Minibinder edits against nitrogen regulation protein C

A serine near the start of a helix, with both its hydroxyl and its backbone open to hydrogen bonding, marks this site on nitrogen regulation protein C from Marinilabiliaceae. The effects reported here, like the structures, came from a predictive model rather than measurement, and real binding may differ.

Target sequence, possibly a single domain: MVRILVAEPSYLVRKGLSTILHELKAVTKIEETQNLDELHELLQSSAPHILLINTTISSLVGADALIKKCAPDARVISIFNSPLPDDGNETTLSVFDSKPILLNKLRSQVKAVQHNVTQQDNSEELSEREKDVLQKVALGKTNKEVANELFISTHTVISHRKNITRKLGIKTVSGLTVYAILNKLIQLEDIS

Starting 64-residue binder: SPSEYGEPETDESVFDPTMYTIMLYRKNGGNPFYRRLTKYVFARWGKYLSPENREKVRRMIAAM

The two are predicted to dock like this:
Amino acid sequence: MVRILVAEPSYLVRKGLSTILHELKAVTKIEETQNLDELHELLQSSAPHILLINTTISSLVGADALIKKCAPDARVISIFNSPLPDDGNETTLSVFDSKPILLNKLRSQVKAVQHNVTQQDNSEELSEREKDVLQKVALGKTNKEVANELFISTHTVISHRKNITRKLGIKTVSGLTVYAILNKLIQLEDIS
Amino acid sequence: SPSEYGEPETDESVFDPTMYTIMLYRKNGGNPFYRRLTKYVFARWGKYLSPENREKVRRMIAAM
């Protein structure tokens, strides 16, 4: 009962991976997407155990934050577009890997996930207070304004912002605002 | 000292999310929502872009 999502722009690579993944008996669902937007939309309704993602997609701005926010419990496996040294790293694949190597790595990852099929409710989701801080920051409030409106110190606001940065991988107001709008924490129409 | 928006913005901290919204615009068939989002980000934080990156984004927005 392992759910896998493949984020890969190459049709041929997706087809090859799908064929190999269907050989794995524990895999019950395989979803495919070819870009970051489709990945975002798919993750709104899916909770994959394993995310196979090509570095072409994962290197895009906002991809890391999106994965941390929408699939915090997913085991991330990177697909590289060039040959990799055989260093025993099981969280990386190359499009040049042989079928036996791909099968060995994917079986190992599926087995590890099966062992940890216990419910993980400790996601890297934002707390209620962190959401309150993020909303106000995205609306253009300073740390002092946020502190005053939430009845907390500016040091506490900064601490919450550090946690938001750690959980989302986004360090600045511009990135946080885009994140907040795309995730419907605020509306674009509400920003003046 | 703290800015109006907290953490300091840099060329890269504005350029990357701006390019991401442009990518979303292109991949969603030119959906007007992403055009508005890109223009908002550029209007609000475009001053932190290097002259080179500001011109790149301006040209991309003009092509939307």
């Amino acid at each position: 009962m392992v759910r896998i999502l493949v984020a890969e722009p190459s049709y041929l690579v997706r087809k090859g991976l799908s064929t190999i993944l269907h050989e794995l008996k524990a895999v019950t669902k395989i979803e495919e997407t070819q870009n970051l937007d489709e990945l975002h939309e798919l993750l709104q309704s899916s909770a994959p155990h394993i995310l196979l993602i090509n570095t072409t997609i994962s290197s895009l701005v906002g991809a890391d934050a999106l994965i941390k926010k929408c699939a915090p419990d997913a085991r991330v496996i990177s697909i590289f577009n060039s040959p990799l040294p055989d260093d025993g790293n099981e969280t990386t694949l190359s499009v040049f890997d042989s079928k036996p190597i791909l099968l060995n790595k994917l079986r190992s990852q599926v087995k590890a996930v099966q062992h940890n099929v216990t419910q993980q409710d400790n996601s890297e989701e934002l707390s209620e207070r962190e959401k309150d801080v993020l909303q106000k920051v995205a609306l253009g409030k300073t740390n002092k304004e946020v502190a005053n409106e939430l009845f907390i110190s500016t040091h506490t606001v900064i601490s919450h912002r550090k946690n938001i940065t750690r959980k989302l991988g986004i360090k600045t107001v511009s990135g946080l605002t885009v994140y907040a709008i795309l995730n419907k924490l605020i509306q674009l129409e509400d920003i003046s | 000292s703290p800015s109006e928006y907290g953490e300091p913005e840099t060329d890269e901290s504005v350029f990357d999310p701006t390019m991401y919204t442009i990518m979303l615009y292109r991949k969603n068939g030119g959906n007007p929502f992403y055009r508005r989002l890109t223009k908002y980000v550029f209007a609000r934080w475009g001053k932190y872009l290097s002259p080179e990156n500001r011109e790149k984004v301006r040209r991309m927005i003009a092509a939307m």

Residues numbered above 100 belong to the target, and the rest to the binder. Initially the binder's N-terminal loop reached that serine, S174, while its first two helices covered a nonpolar patch around V178, I181, L182 and L188. Each candidate was made from the best design so far, called the reference.

Candidate 1. With Y20M, R26E and W45F, computed binding went up sharply. In helix 2, F45 packed on V173, S174 and T177 as the tryptophan had. In helix 1, M20 only grazed V178 and L182, and position 26 stayed off the target. R44 gained a hydrogen bond to T177, perhaps given room by the smaller ring, though no edit was tested alone. This became the reference.

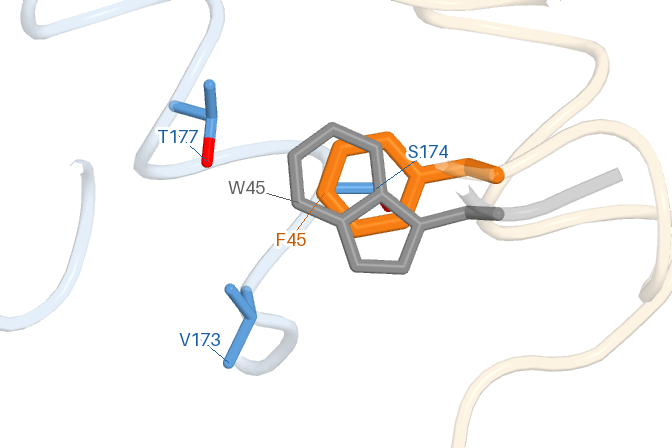
W45F beside target V173, S174 and T177, with the old side chain gray, the new one orange and target residues blue. In every panel, a dashed line is a polar contact in that particular model; the discussion ignores those that don't recur across predictions.

Candidate 2. I22R sent computed binding far down. Neither side chain at this helix 1 position had a steady target contact, yet the pose shifted, and the loop lost its hold on K171 through E7. A charge replacing a nonpolar residue may have disturbed the binder's own packing.

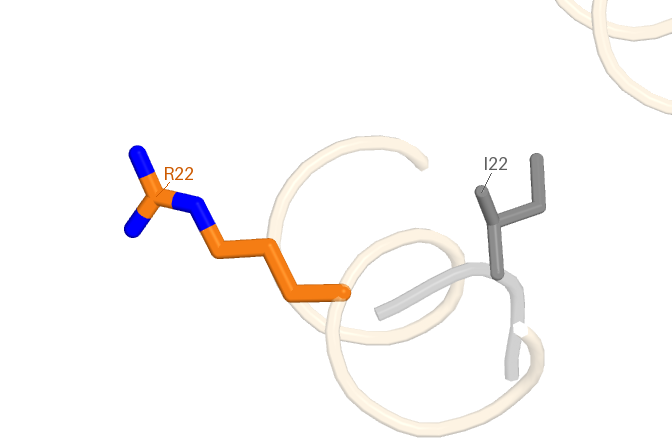
I22R, with the old binder laid onto the new pose and no target residue close enough to draw.

Candidate 3. Combining E9R, F33H and L37I brought computed binding down steeply. The complex could not be placed reliably. In the reference, E9 had hydrogen-bonded to V173 and S174, while F33 and L37 covered I181 and its neighbors. Reversing the loop's charge or making helix 2 more polar could each have been costly.

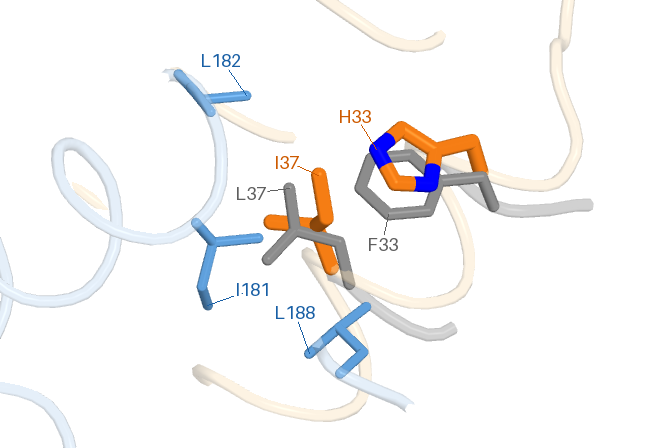
L37I and F33H with target I181, L182 and L188.

Candidate 4. Y25W left computed binding about level. Neither ring at this helix 1 position touched the target steadily. E4 picked up packing on N143, but the reference was retained.

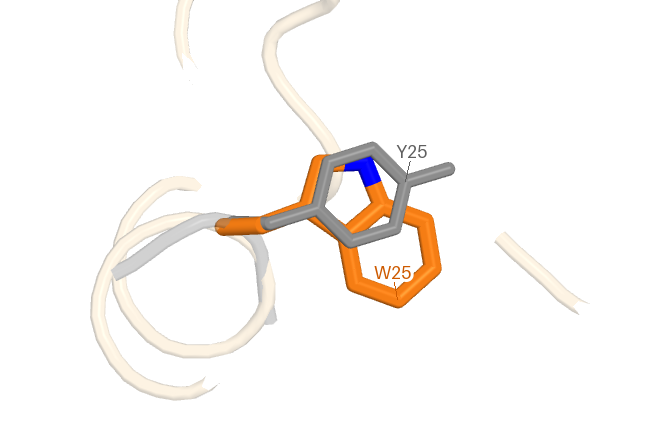
Y25W, with no target residue near enough to show.

Candidate 5. Computed binding went down with P2L, V14I and R36T. The loop lost a faint touch on I158 at position 2, and I14 merely brushed S174, as valine had. T36 packed on L188 but no longer reached E189. Losing a positive charge near that glutamate may have mattered, though the contacts gave no clear cause.

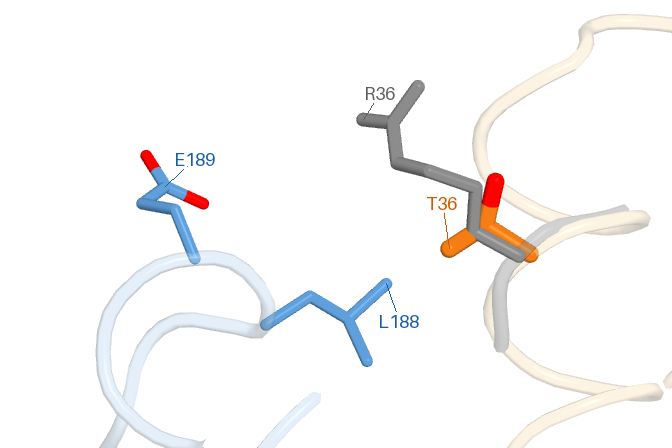
R36T next to target L188 and E189.

Candidate 6. P17T, Y25W and V57L together moved computed binding up. In helix 1, T17 packed on S174, which proline had only skimmed, and brought a hydroxyl to this polar spot. M20 settled onto V178, while S13 lost its contacts with T172 and S174. W25 and L57 stayed off the target. Since Y25W alone had made little difference, the other edits were likelier contributors. All three entered the reference.

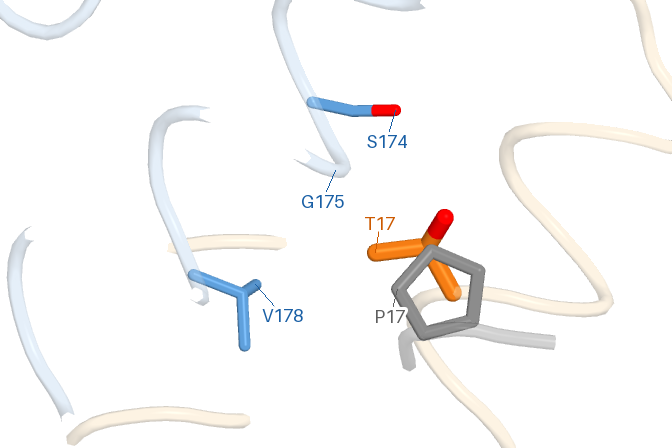
P17T with target S174, G175 and V178.

Candidate 7. After E7A, E9Q and Y40A, computed binding fell a long way. A7 kept the backbone hydrogen bond to K171 but lost the salt bridge. Q9 still bonded to S174, but no longer to the backbone of V173 and S174. In helix 2, A40 reached only I191, where tyrosine had also covered I181, L188 and S192. Any of these losses could have contributed.

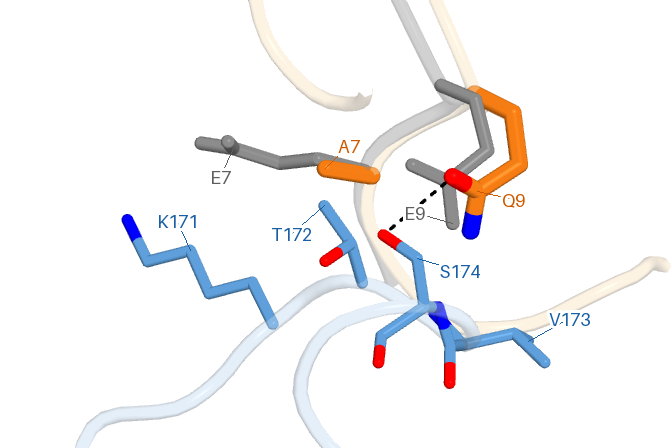
E9Q and E7A beside target K171, T172, V173 and S174.

Candidate 8. L37W took computed binding down. Leucine had sat on I181 and L182, whereas tryptophan spread over I181, I186, Q187, L188 and I191. Meanwhile F33 lost I181, and Y40 lost both I181 and L188. The large ring apparently displaced its helix 2 neighbors from the patch.

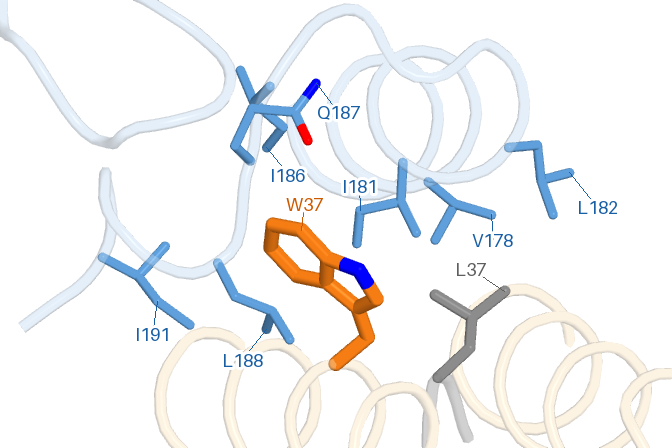
L37W among target V178, I181, L182, I186, Q187, L188 and I191.

Candidate 9. Under K56L, computed binding went up. Neither residue at this helix 3 position contacted the target steadily, so the interface did not explain the gain; leucine may have steadied the binder's fold. The edit was carried into the reference.

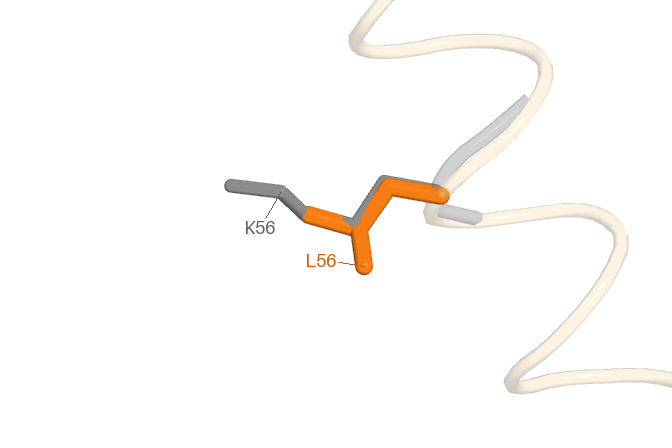
K56L, with no target residue within drawing range.

Candidate 10. E9L drove computed binding well down. Leucine still packed on S174, but the hydrogen bonds to that serine and to the V173 and S174 backbone were gone. Backbone NH groups at the start of a helix suit a carboxylate, which probably explains why a nonpolar side chain could not stand in.

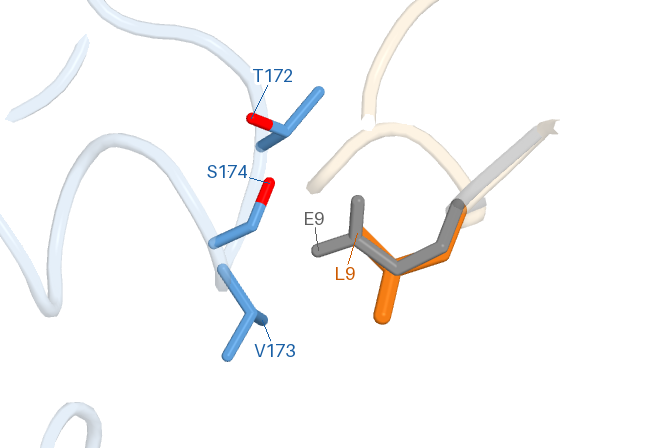
E9L facing target T172, V173 and S174.

Candidate 11. A large drop in computed binding followed R44Y. From helix 2, arginine had hydrogen-bonded to T177 and the backbone of A138, whereas tyrosine scarcely reached G140. New packing by Y5 on T165 and L37 on V178 did not compensate. The rigid ring presumably could not match arginine's flexible reach and multiple donors.

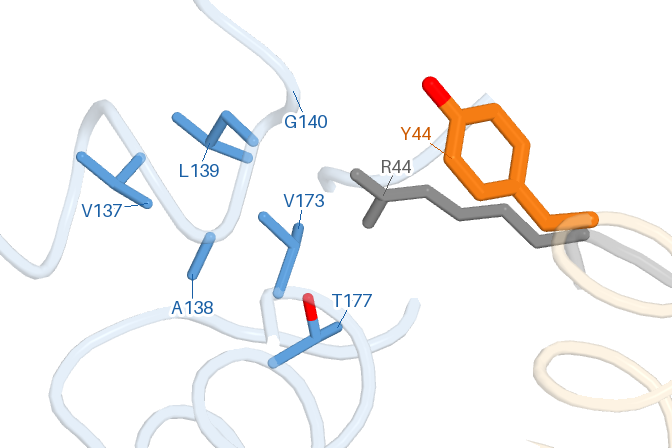
R44Y with target V137, A138, L139, G140, V173 and T177.

Candidate 12. For E4L, Y5T and R44Y, computed binding went down heavily. L4 lost the glutamate's light contacts around N143. T5 packed on I158 and hydrogen-bonded to R161, but gave up tyrosine's packing on R161 and K162. Y44 again lacked arginine's bonds, and since that edit was so damaging alone, the loop edits could not be judged.

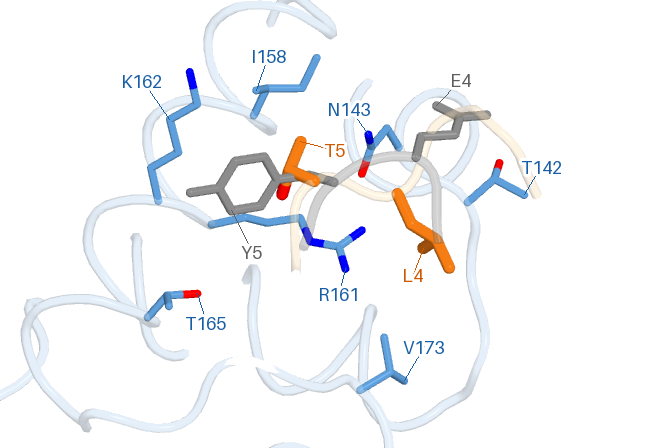
Y5T and E4L near target T142, N143, I158, R161, K162, T165 and V173.

Candidate 13. E4S, E9W and Y40F pulled computed binding far down. No dependable pose emerged. Phenylalanine preserved the ring that had covered I181, L188 and I191, and E4 had been peripheral, so removing the E9 carboxylate was the likeliest cause, though unproven here.

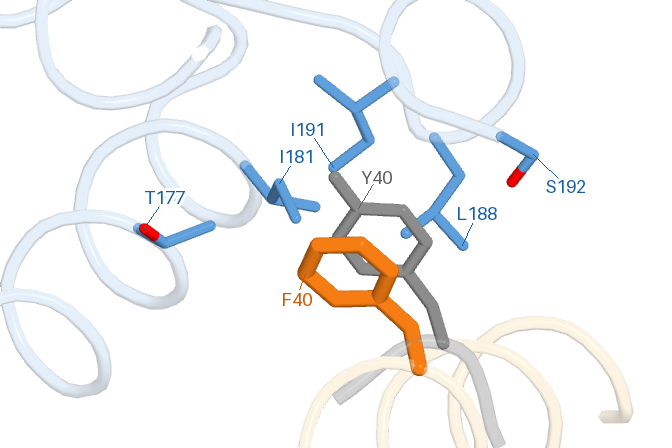
Y40F with target T177, I181, L188, I191 and S192.

Candidate 14. Computed binding dropped greatly with E4K, E7I and E9L. The binder's placement became uncertain. These edits removed the loop's acidic partners for both K171 and S174, and may have compounded the harm seen with E9L alone.

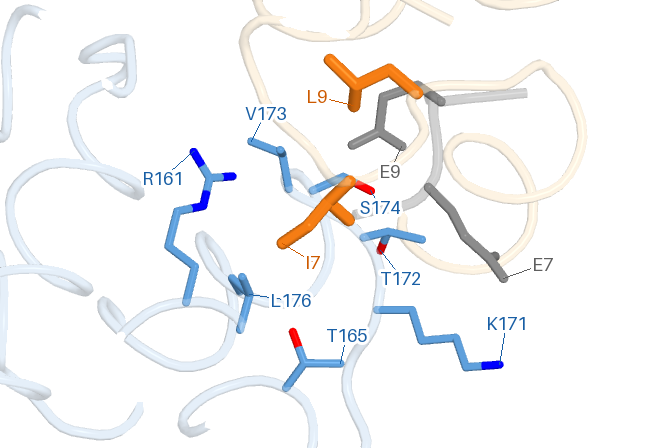
E7I and E9L with target R161, T165, K171, T172, V173, S174 and L176.

Candidate 15. With E4S, Y5E and T21Y, computed binding went down markedly. The model settled on no trustworthy pose. Y5 had lain against R161 and K162, and T21 in helix 1 against V178. Losing the first ring or crowding V178 with a new one were both plausible causes.

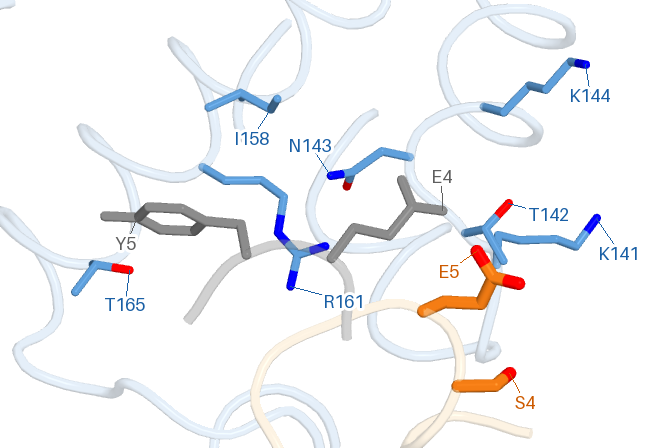
Y5E and E4S laid onto the earlier design's pose, near target K141, T142, N143, K144, I158, R161 and T165.

Candidate 16. P8A, F33L and F45Y left computed binding far lower. A8 brushed T172 as proline had, but L33 lost I181 and Y45 lost T177. R44 also lost its bonds to A138 and T177, possibly disturbed by the added hydroxyl next door. A new salt bridge from R36 to E189 did not offset this.

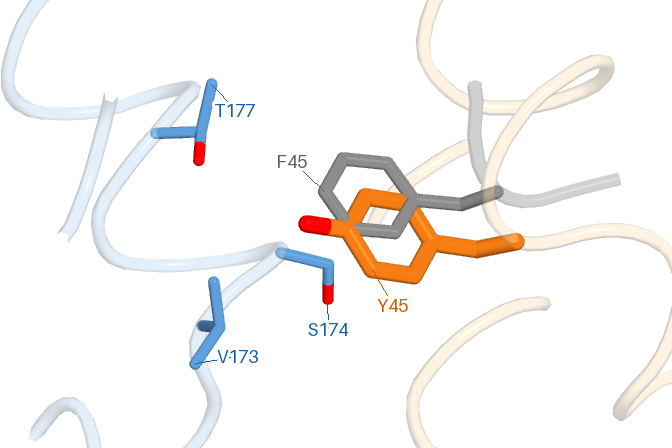
F45Y beside target V173, S174 and T177.

The best design was candidate 9, carrying P17T, Y20M, Y25W, R26E, W45F, K56L and V57L. Its computed binding was far above the start's, and its interface was confidently modelled.

Final sequence: SPSEYGEPETDESVFDTTMMTIMLWEKNGGNPFYRRLTKYVFARFGKYLSPENRELLRRMIAAM

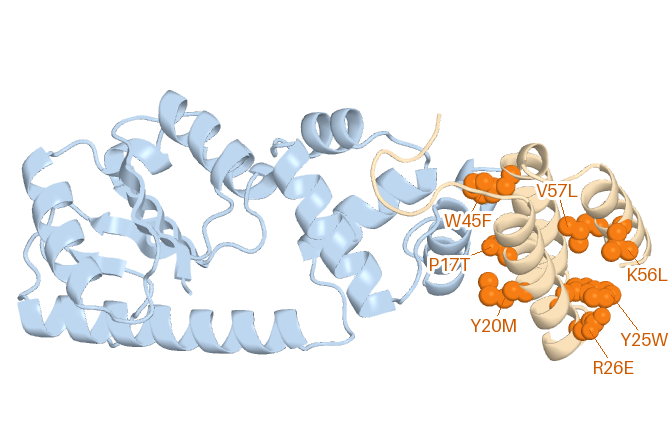
The whole final complex, with the target pale blue, the binder pale orange and side chains that differ from the start as orange spheres.

The predictions favored polar anchors alongside fitted nonpolar packing. Single edits supported glutamate at position 9 for S174 and the adjoining backbone, arginine at 44 for A138 and T177, and leucine rather than tryptophan at 37 for I181 and L182. On evidence from combined edits, they favored an acid at 7 for K171, a small hydroxyl-bearing residue at 17 to hydrogen-bond with S174, and aromatic rings at 5 against R161 and K162, at 33 and 40 over I181 and L188, and at 45, preferably phenylalanine, against V173 and T177. M20 and T21 covered V178. Away from the interface, the predictions preferred leucine at 56 and isoleucine over arginine at 22. They argued against replacing the polar anchors with nonpolar or aromatic residues, and against adding bulk that crowds out neighboring contacts.